A tryptophan lies on a strand of the target, Protein yippee-like, in a site it shares with a tyrosine, a lysine and a stretch of leucine and valine. Here a 76-residue minibinder is edited against that site, each mutant built on the best design so far, the working design. All effects on binding come from predicted structures, and none has been measured.

Target: MVKTFQAYLPSTNRTYSCVHCRAHLASHDELISKSFQGSQGPAYLFNSVVNVGCGQTEERVLLTGLHAVADIYCECCKTPLGWKYEHAYESSQKYKEGKYIIELAHMIKENGWD

Starting binder: GFSLNDKEDRREILIKFGKVAREIVKEEGVKDVEIPFKFGKNGEIKYEVKDKKYLKIVEKFRKKAEEVVKEVKEER

Modelled complex:
């Protein structure tokens, strides 16, 4: 049971939470870009996340080129969220290294909005 | 013969696929479309995309990537 180790973002932060279990995932302050598109729909790139686990790193061909990525999931409920960029083989894409994609279908806005 | 399980063959084809993908997105004027491709044991190119407006781009990639696989097999 991992709920006792769940991280919480400040209640004044504009927060994105897991759509399934409502665990906090990211602060809007950590958002890098809203312009991404994944297979499940629109996705956001975040500098950092909380309550997120990573799967095995593997090389994957994306429309933006060859990358090494790890699928990510909500650590609290195991719902798939998106992926983490571990390595980008093209220099124009290296700004994504160490950053996280969460698809909008897997998160909901909570706390601090409006 | 060519196999995606052979380390050298896999590395060669992944590099070529990445180049093809980047050329297509440049041609189509799109950015940040992170739809992944999976490869079957016979070189089939598979993808899943929910937003149908990207179907044309991903199908364009799939067709070109299959041509690359065919070309590499003929060289080997």
């Amino acid at each position: 049971m991992v709920k006792t180790f769940q991280a919480y973002l400040p209640s004044t932060n504009r927060t994105y939470s897991c759509v399934h279990c409502r665990a906090h995932l990211a602060s809007h302050d950590e958002l890098i870009s809203k312009s991404f598109q994944g297979s499940q729909g629109p996705a956001y790139l975040f500098n950092s996340v909380v309550n997120v686990g990573c799967g095995q790193t593997e090389e994957r061909v994306l429309l933006t080129g060859l990358h090494a990525v790890a699928d990510i999931y909500c650590e609290c409920c195991k719902t798939p969220l998106g992926w983490k960029y571990e390595h980008a083989y093209e220099s124009s894409q290296k700004y994504k290294e160490g950053k996280y994609i969460i698809e909008l279908a897997h998160m909901i806005k909570e706390n601090g909005w409006d | 013969g060519f196999s995606l399980n052979d380390k050298e063959d896999r590395r060669e084809i992944l590099i070529k696929f990445g180049k093809v993908a980047r050329e297509i997105v440049k041609e189509e004027g799109v950015k940040d479309v992170e739809i992944p491709f999976k490869f079957g044991k016979n070189g089939e190119i598979k993808y899943e995309v929910k937003d149908k407006k990207y179907l044309k781009i991903v199908e364009k990639f799939r067709k070109k990537a299959e041509e690359v696989v065919k070309e590499v097999k003929e060289e080997r």

## Glu34 to arginine

The binder's loop residue Glu34 touches target Phe36 and Trp83, hydrogen-bonds to Thr64 and Tyr85, and forms a salt bridge with Lys96. What does arginine in its place do? Predicted affinity decreases sharply, and no reliable binding position emerges. A positive charge probably suits the target's lysine poorly.

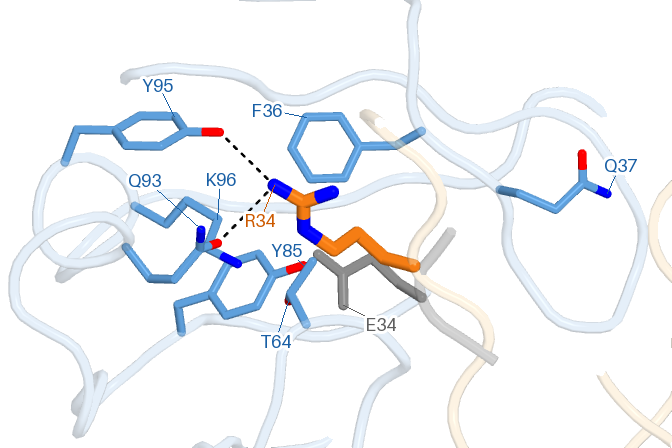
Arginine (orange) in place of Glu34 (gray), with target Thr64, Tyr85 and Lys96 (blue). Each close-up shows one of several predicted models, with close polar atoms joined by dashes; the description keeps to bonds found in a majority of the models.

## Ala21 and Glu34

What about valine in place of Ala21, a helix residue against target Leu63, with serine in place of Glu34? This mutant is far inferior by the score and cannot be placed confidently. Losing the salt bridge may contribute, though the edits are not separated.

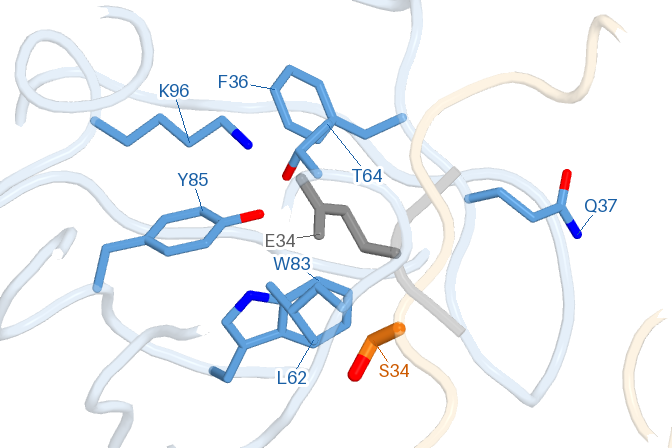
Serine in place of Glu34, with target Trp83, Tyr85 and Lys96.

## Asp51 to asparagine

Does asparagine in place of Asp51, a loop residue grazing target Gln37, matter? Predicted affinity increases, and the edit joins the working design. Asparagine also only grazes Gln37. Binder Arg11 gains packing against target Glu59, but the contacts offer no clear explanation.

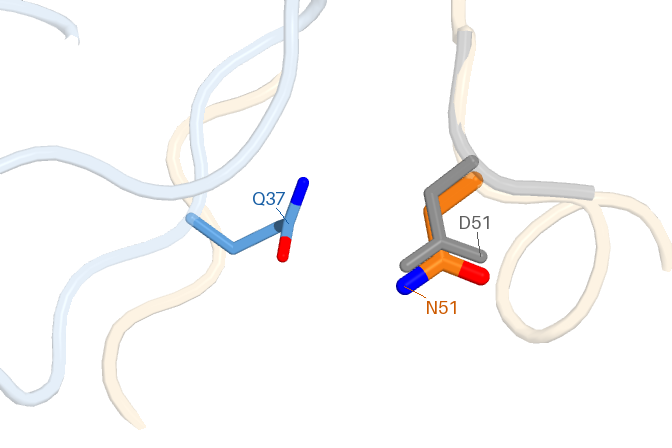
Asparagine in place of Asp51, with target Gln37.

## Glu34 to leucine

How does leucine in place of Glu34 fare among the target's aromatic rings? A much weaker binder is expected, with no dependable pose. Leucine could supply packing, but the site apparently needs glutamate's polar bonds too.

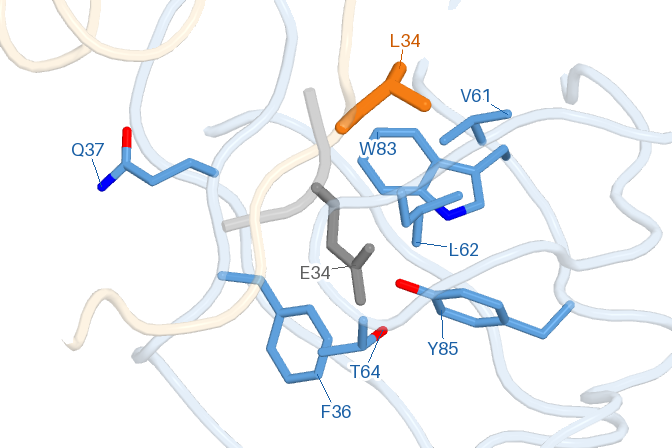
Leucine in place of Glu34, with target Phe36, Trp83 and Tyr85.

## Pro36 to glutamate

What follows from glutamate in place of Pro36, a loop residue resting on target Arg60? The mutant is superior by the score and is carried forward. Glu36 keeps that packing, reaches target Leu62 and forms a salt bridge with Arg60, the likely source of the gain.

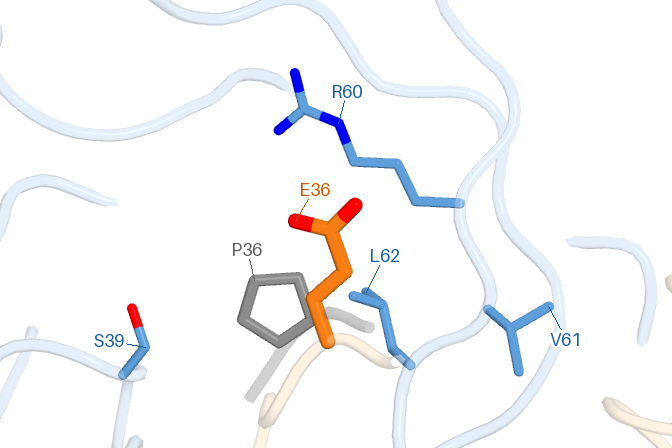
Glutamate in place of Pro36, with target Arg60 and Leu62.

## Arg11 and Val33

Binder Arg11, in the first helix, bonds with target Glu59 and Tyr89, while the loop's Val33 touches target Gln37 and Leu63. What happens with alanine in place of Arg11 and arginine in place of Val33? Predicted affinity decreases steeply, leaving no trustworthy pose. A lost salt bridge, a charge beside leucine, or both could be responsible.

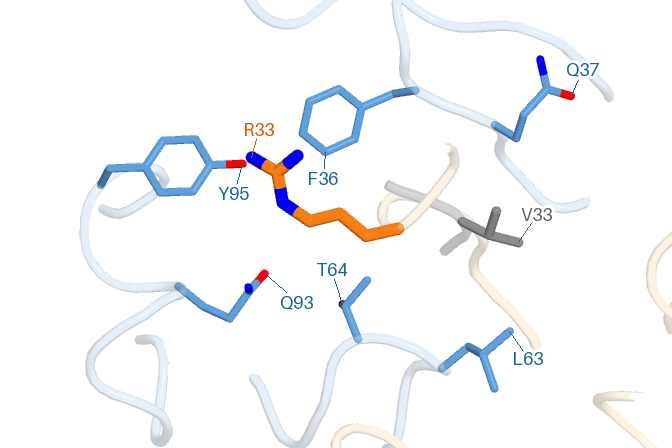
Arginine in place of Val33, overlaid on the earlier design's pose, with target Gln37 and Leu63.

## Phe61 to tryptophan

Binder Phe61, in the second helix, scarcely reaches target Val61. How does tryptophan in its place compare? It is far inferior by the score. The larger ring gains packing against target Val61 and Leu63, while binder Arg11 loses its hydrogen bond to target Tyr89. The added bulk may disturb the fit.

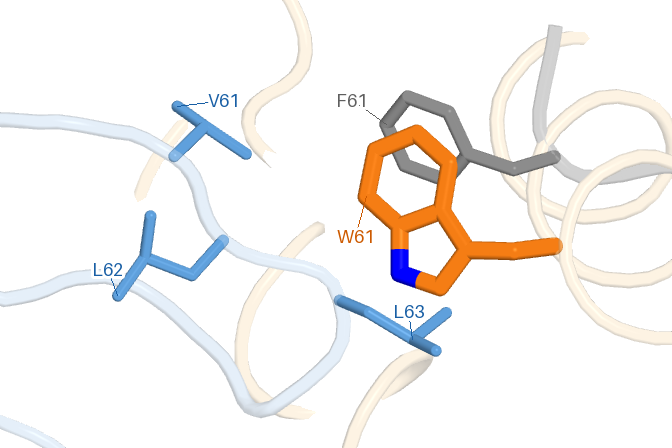
Tryptophan in place of Phe61, with target Val61 and Leu63.

## Glu36 to tyrosine

What does tyrosine in place of Glu36, the partner of target Arg60, bring? The mutant is expected to be a much weaker binder. Packing against target Arg60 and Leu62 survives but the salt bridge goes, suggesting that charge is what counts here.

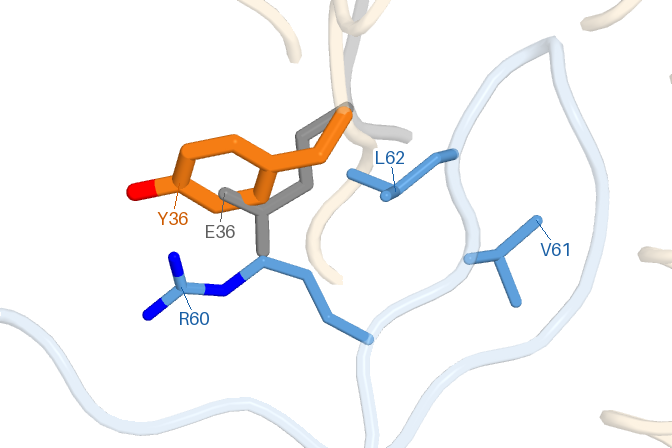
Tyrosine in place of Glu36, with target Arg60 and Leu62.

## Ser3 and Glu36

And threonine in place of Glu36, with asparagine in place of Ser3, a loop residue without lasting target contact? Predicted affinity decreases greatly. Asn3 stays unengaged, and Thr36 gains a hydrogen bond to target Ser39 involving the backbone, which seemingly cannot replace the salt bridge.

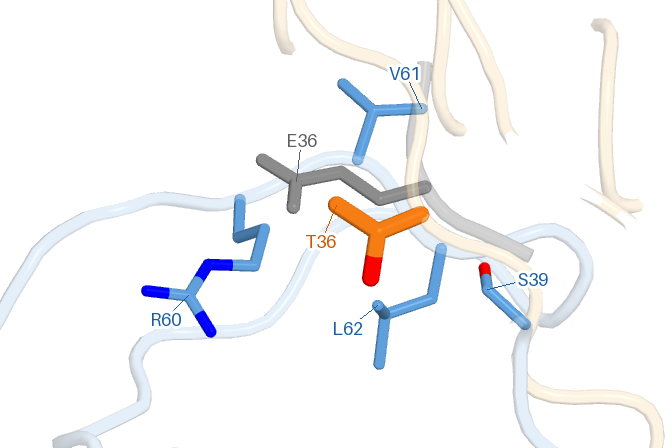
Threonine in place of Glu36, with target Ser39 and Arg60.

## Phe17 to isoleucine

What comes of isoleucine in place of Phe17, which leans from the first helix onto target Val61? By the score, the result is far inferior. Isoleucine only brushes the valine, probably lacking the ring's reach.

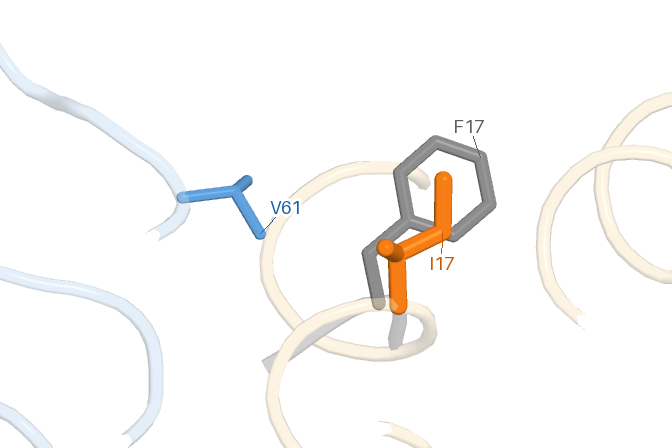
Isoleucine in place of Phe17, with target Val61.

## Glu34 and Ile35

Binder Ile35 pairs its backbone with target Leu63, next to the glutamate that holds target Lys96. What if isoleucine goes in place of Glu34 and arginine in place of Ile35? A far weaker binder is predicted, with no settled pose. Glutamate's loss could suffice, so arginine's share is unknown.

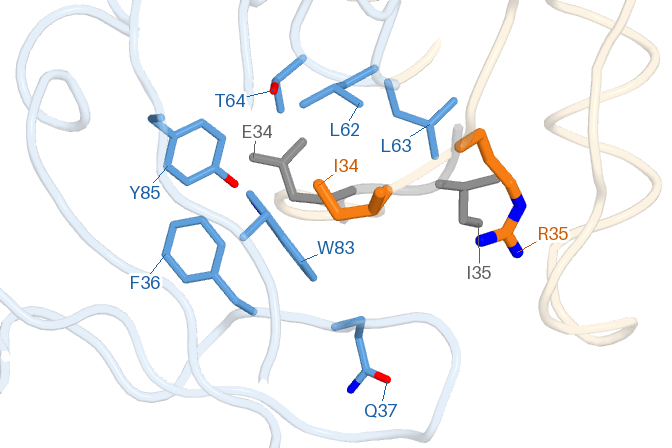
Isoleucine in place of Glu34 and arginine in place of Ile35, with target Leu63 and Tyr85.

## Gly18 to valine

Binder Gly18, in the first helix, skims target Val61, Gly65 and Leu66. How does valine in its place fare? Predicted affinity decreases sharply. Valine touches target Glu90, but binder Ala21 and Ile57 lose target Leu63, as though the new side chain wedges the surfaces apart.

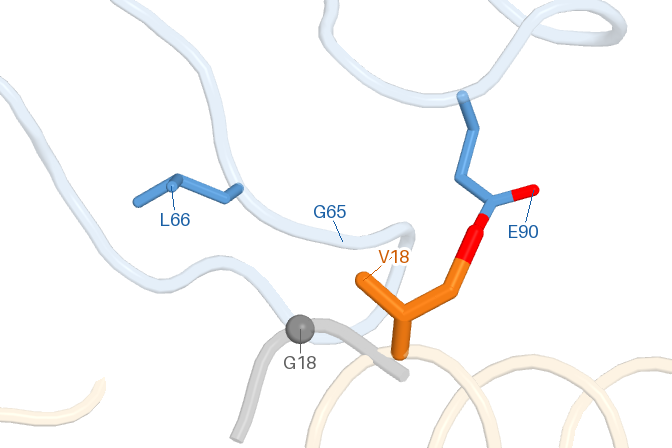
Valine in place of Gly18, with target Gly65, Leu66 and Glu90.

## Arg11 and Glu36

What about leucine in place of Arg11 and tyrosine in place of Glu36, the partners of target Glu59 and Arg60? The pair is far inferior by the score. Both salt bridges vanish, and Leu11 makes no consistent contact. Tyrosine was costly alone, so leucine's part is unclear.

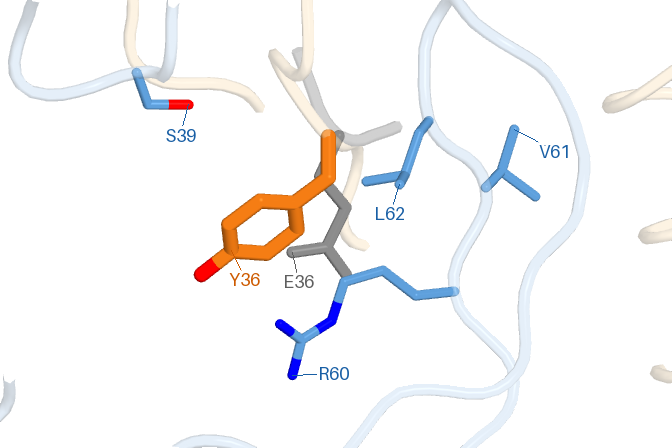
Tyrosine in place of Glu36, with target Ser39, Arg60 and Leu62.

## Leu14 and Val33

Binder Leu14, in the first helix, lies against target Val61 and Leu66, and binder Val33 against Gln37 and Leu63. What do isoleucine in place of Leu14 and alanine in place of Val33 do? Expect a much weaker binder. Isoleucine keeps both partners while alanine hardly reaches its own, hinting that the shorter side chain is at fault.

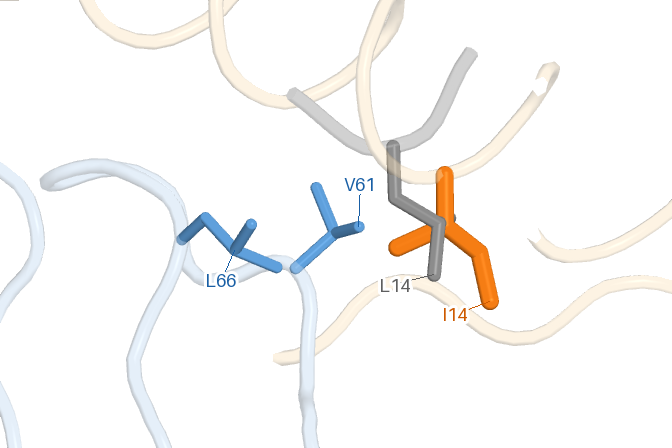
Isoleucine in place of Leu14, with target Val61 and Leu66.

## Asp32 to asparagine

The binder's loop residue Asp32 hydrogen-bonds to target Ser35, touches Phe36 and pairs backbones with Gln37. Does asparagine in its place matter? Predicted affinity is about unchanged, and the working design stays. A new hydrogen bond to target Tyr95 apparently adds little.

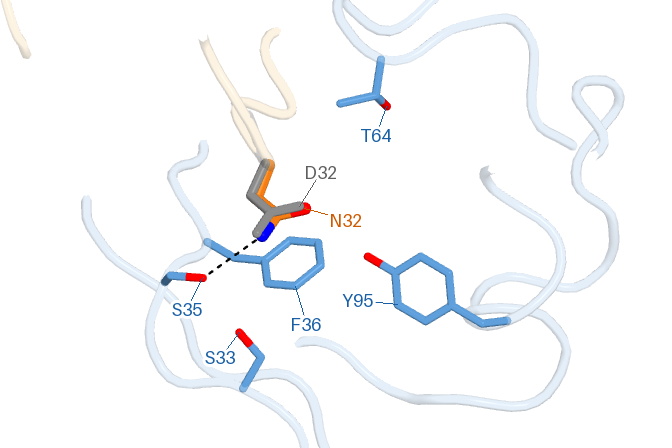
Asparagine in place of Asp32, with target Ser35 and Tyr95.

## Leu14 and Asp32

What if asparagine in place of Asp32 comes with methionine in place of Leu14, the neighbor of target Val61 and Leu66? Predicted affinity increases, and both edits enter the working design. Met14 keeps those contacts and adds target Glu59 and Arg60. Since asparagine alone was neutral, methionine's long, flexible chain probably earns the credit.

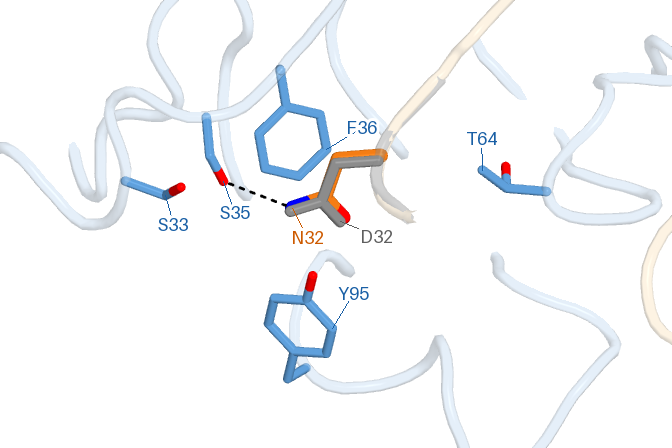
Asparagine in place of Asp32, with target Ser35, Phe36 and Tyr95.

## Glu34 to serine

Binder Glu34 still bonds with target Thr64, Tyr85 and Lys96. How does serine in its place fare alone? It is far inferior by the score. Serine keeps the Tyr85 hydrogen bond but loses Thr64 and Lys96, presumably because it is short and uncharged.

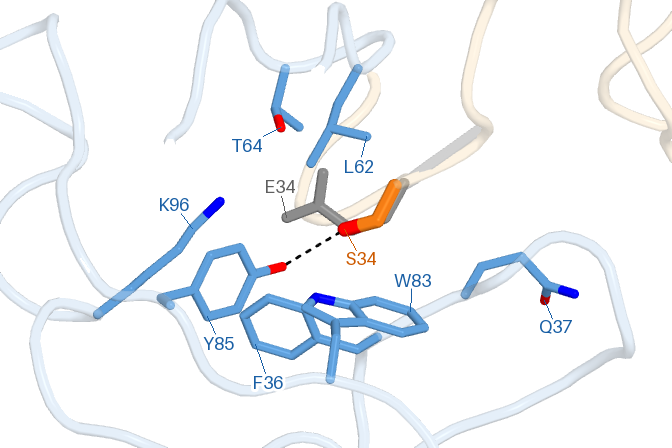
Serine in place of Glu34, with target Thr64, Tyr85 and Lys96.

## Glu34 and Phe61

And aspartate in place of Glu34, with methionine in place of Phe61, which grazes target Val61 and Leu63? Predicted affinity decreases greatly. Aspartate keeps the polar bonds but loses target Phe36 and Trp83, while methionine settles against Leu63. Glutamate's length may matter, though either edit could be to blame.

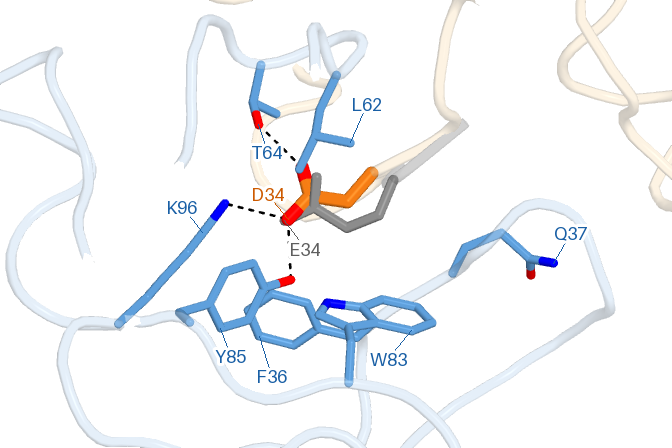
Aspartate in place of Glu34, with target Phe36, Trp83 and Lys96.

## Arg22 to glutamine

Binder Arg22, in the first helix, hydrogen-bonds to target Ser92 and the Thr64 backbone, and touches Gly65, Glu90 and Gln93. What does glutamine in its place change? The two designs are about level by the score, so arginine stays. Glutamine loses some packing but keeps both hydrogen bonds, which may be enough.

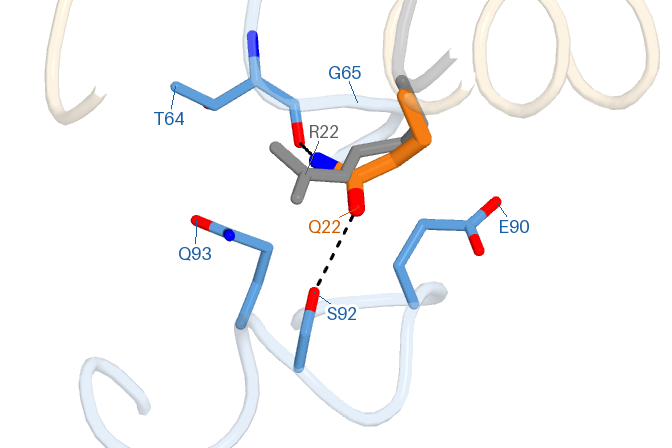
Glutamine in place of Arg22, with target Thr64, Glu90 and Ser92.

## What the target wants

The best design carries Met14, Asn32, Glu36 and Asn51, and is expected to be a much stronger binder than the start.

Its sequence: GFSLNDKEDRREIMIKFGKVAREIVKEEGVKNVEIEFKFGKNGEIKYEVKNKKYLKIVEKFRKKAEEVVKEVKEER

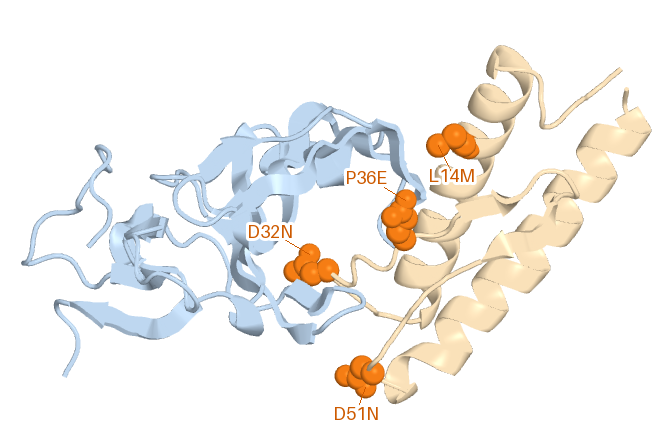
The final complex, with the target pale blue, the binder pale orange and the changed side chains as orange spheres.

Above all, the predictions favor glutamate at binder position 34, where it reaches the target's aromatic rings and bonds with Thr64, Tyr85 and Lys96. They favor another at 36, facing target Arg60. The surrounding loop pairs its backbone with target Gln37, Val61 and Leu63.

Over the target's hydrophobic Val61, Leu63 and Leu66, the favored binder residues are methionine at 14, phenylalanine at 17, glycine at 18 and probably valine at 33. Arg11 seems worth keeping, though it is never edited alone, and Asn51 is preferred for unclear reasons. Positions 22 and 32 tolerate the polar replacements that preserve their hydrogen bonds.

The predictions argue against replacing either glutamate, shortening the side chain at 17, or adding bulk at binder positions 18 and 61, even when that bulk makes new contacts.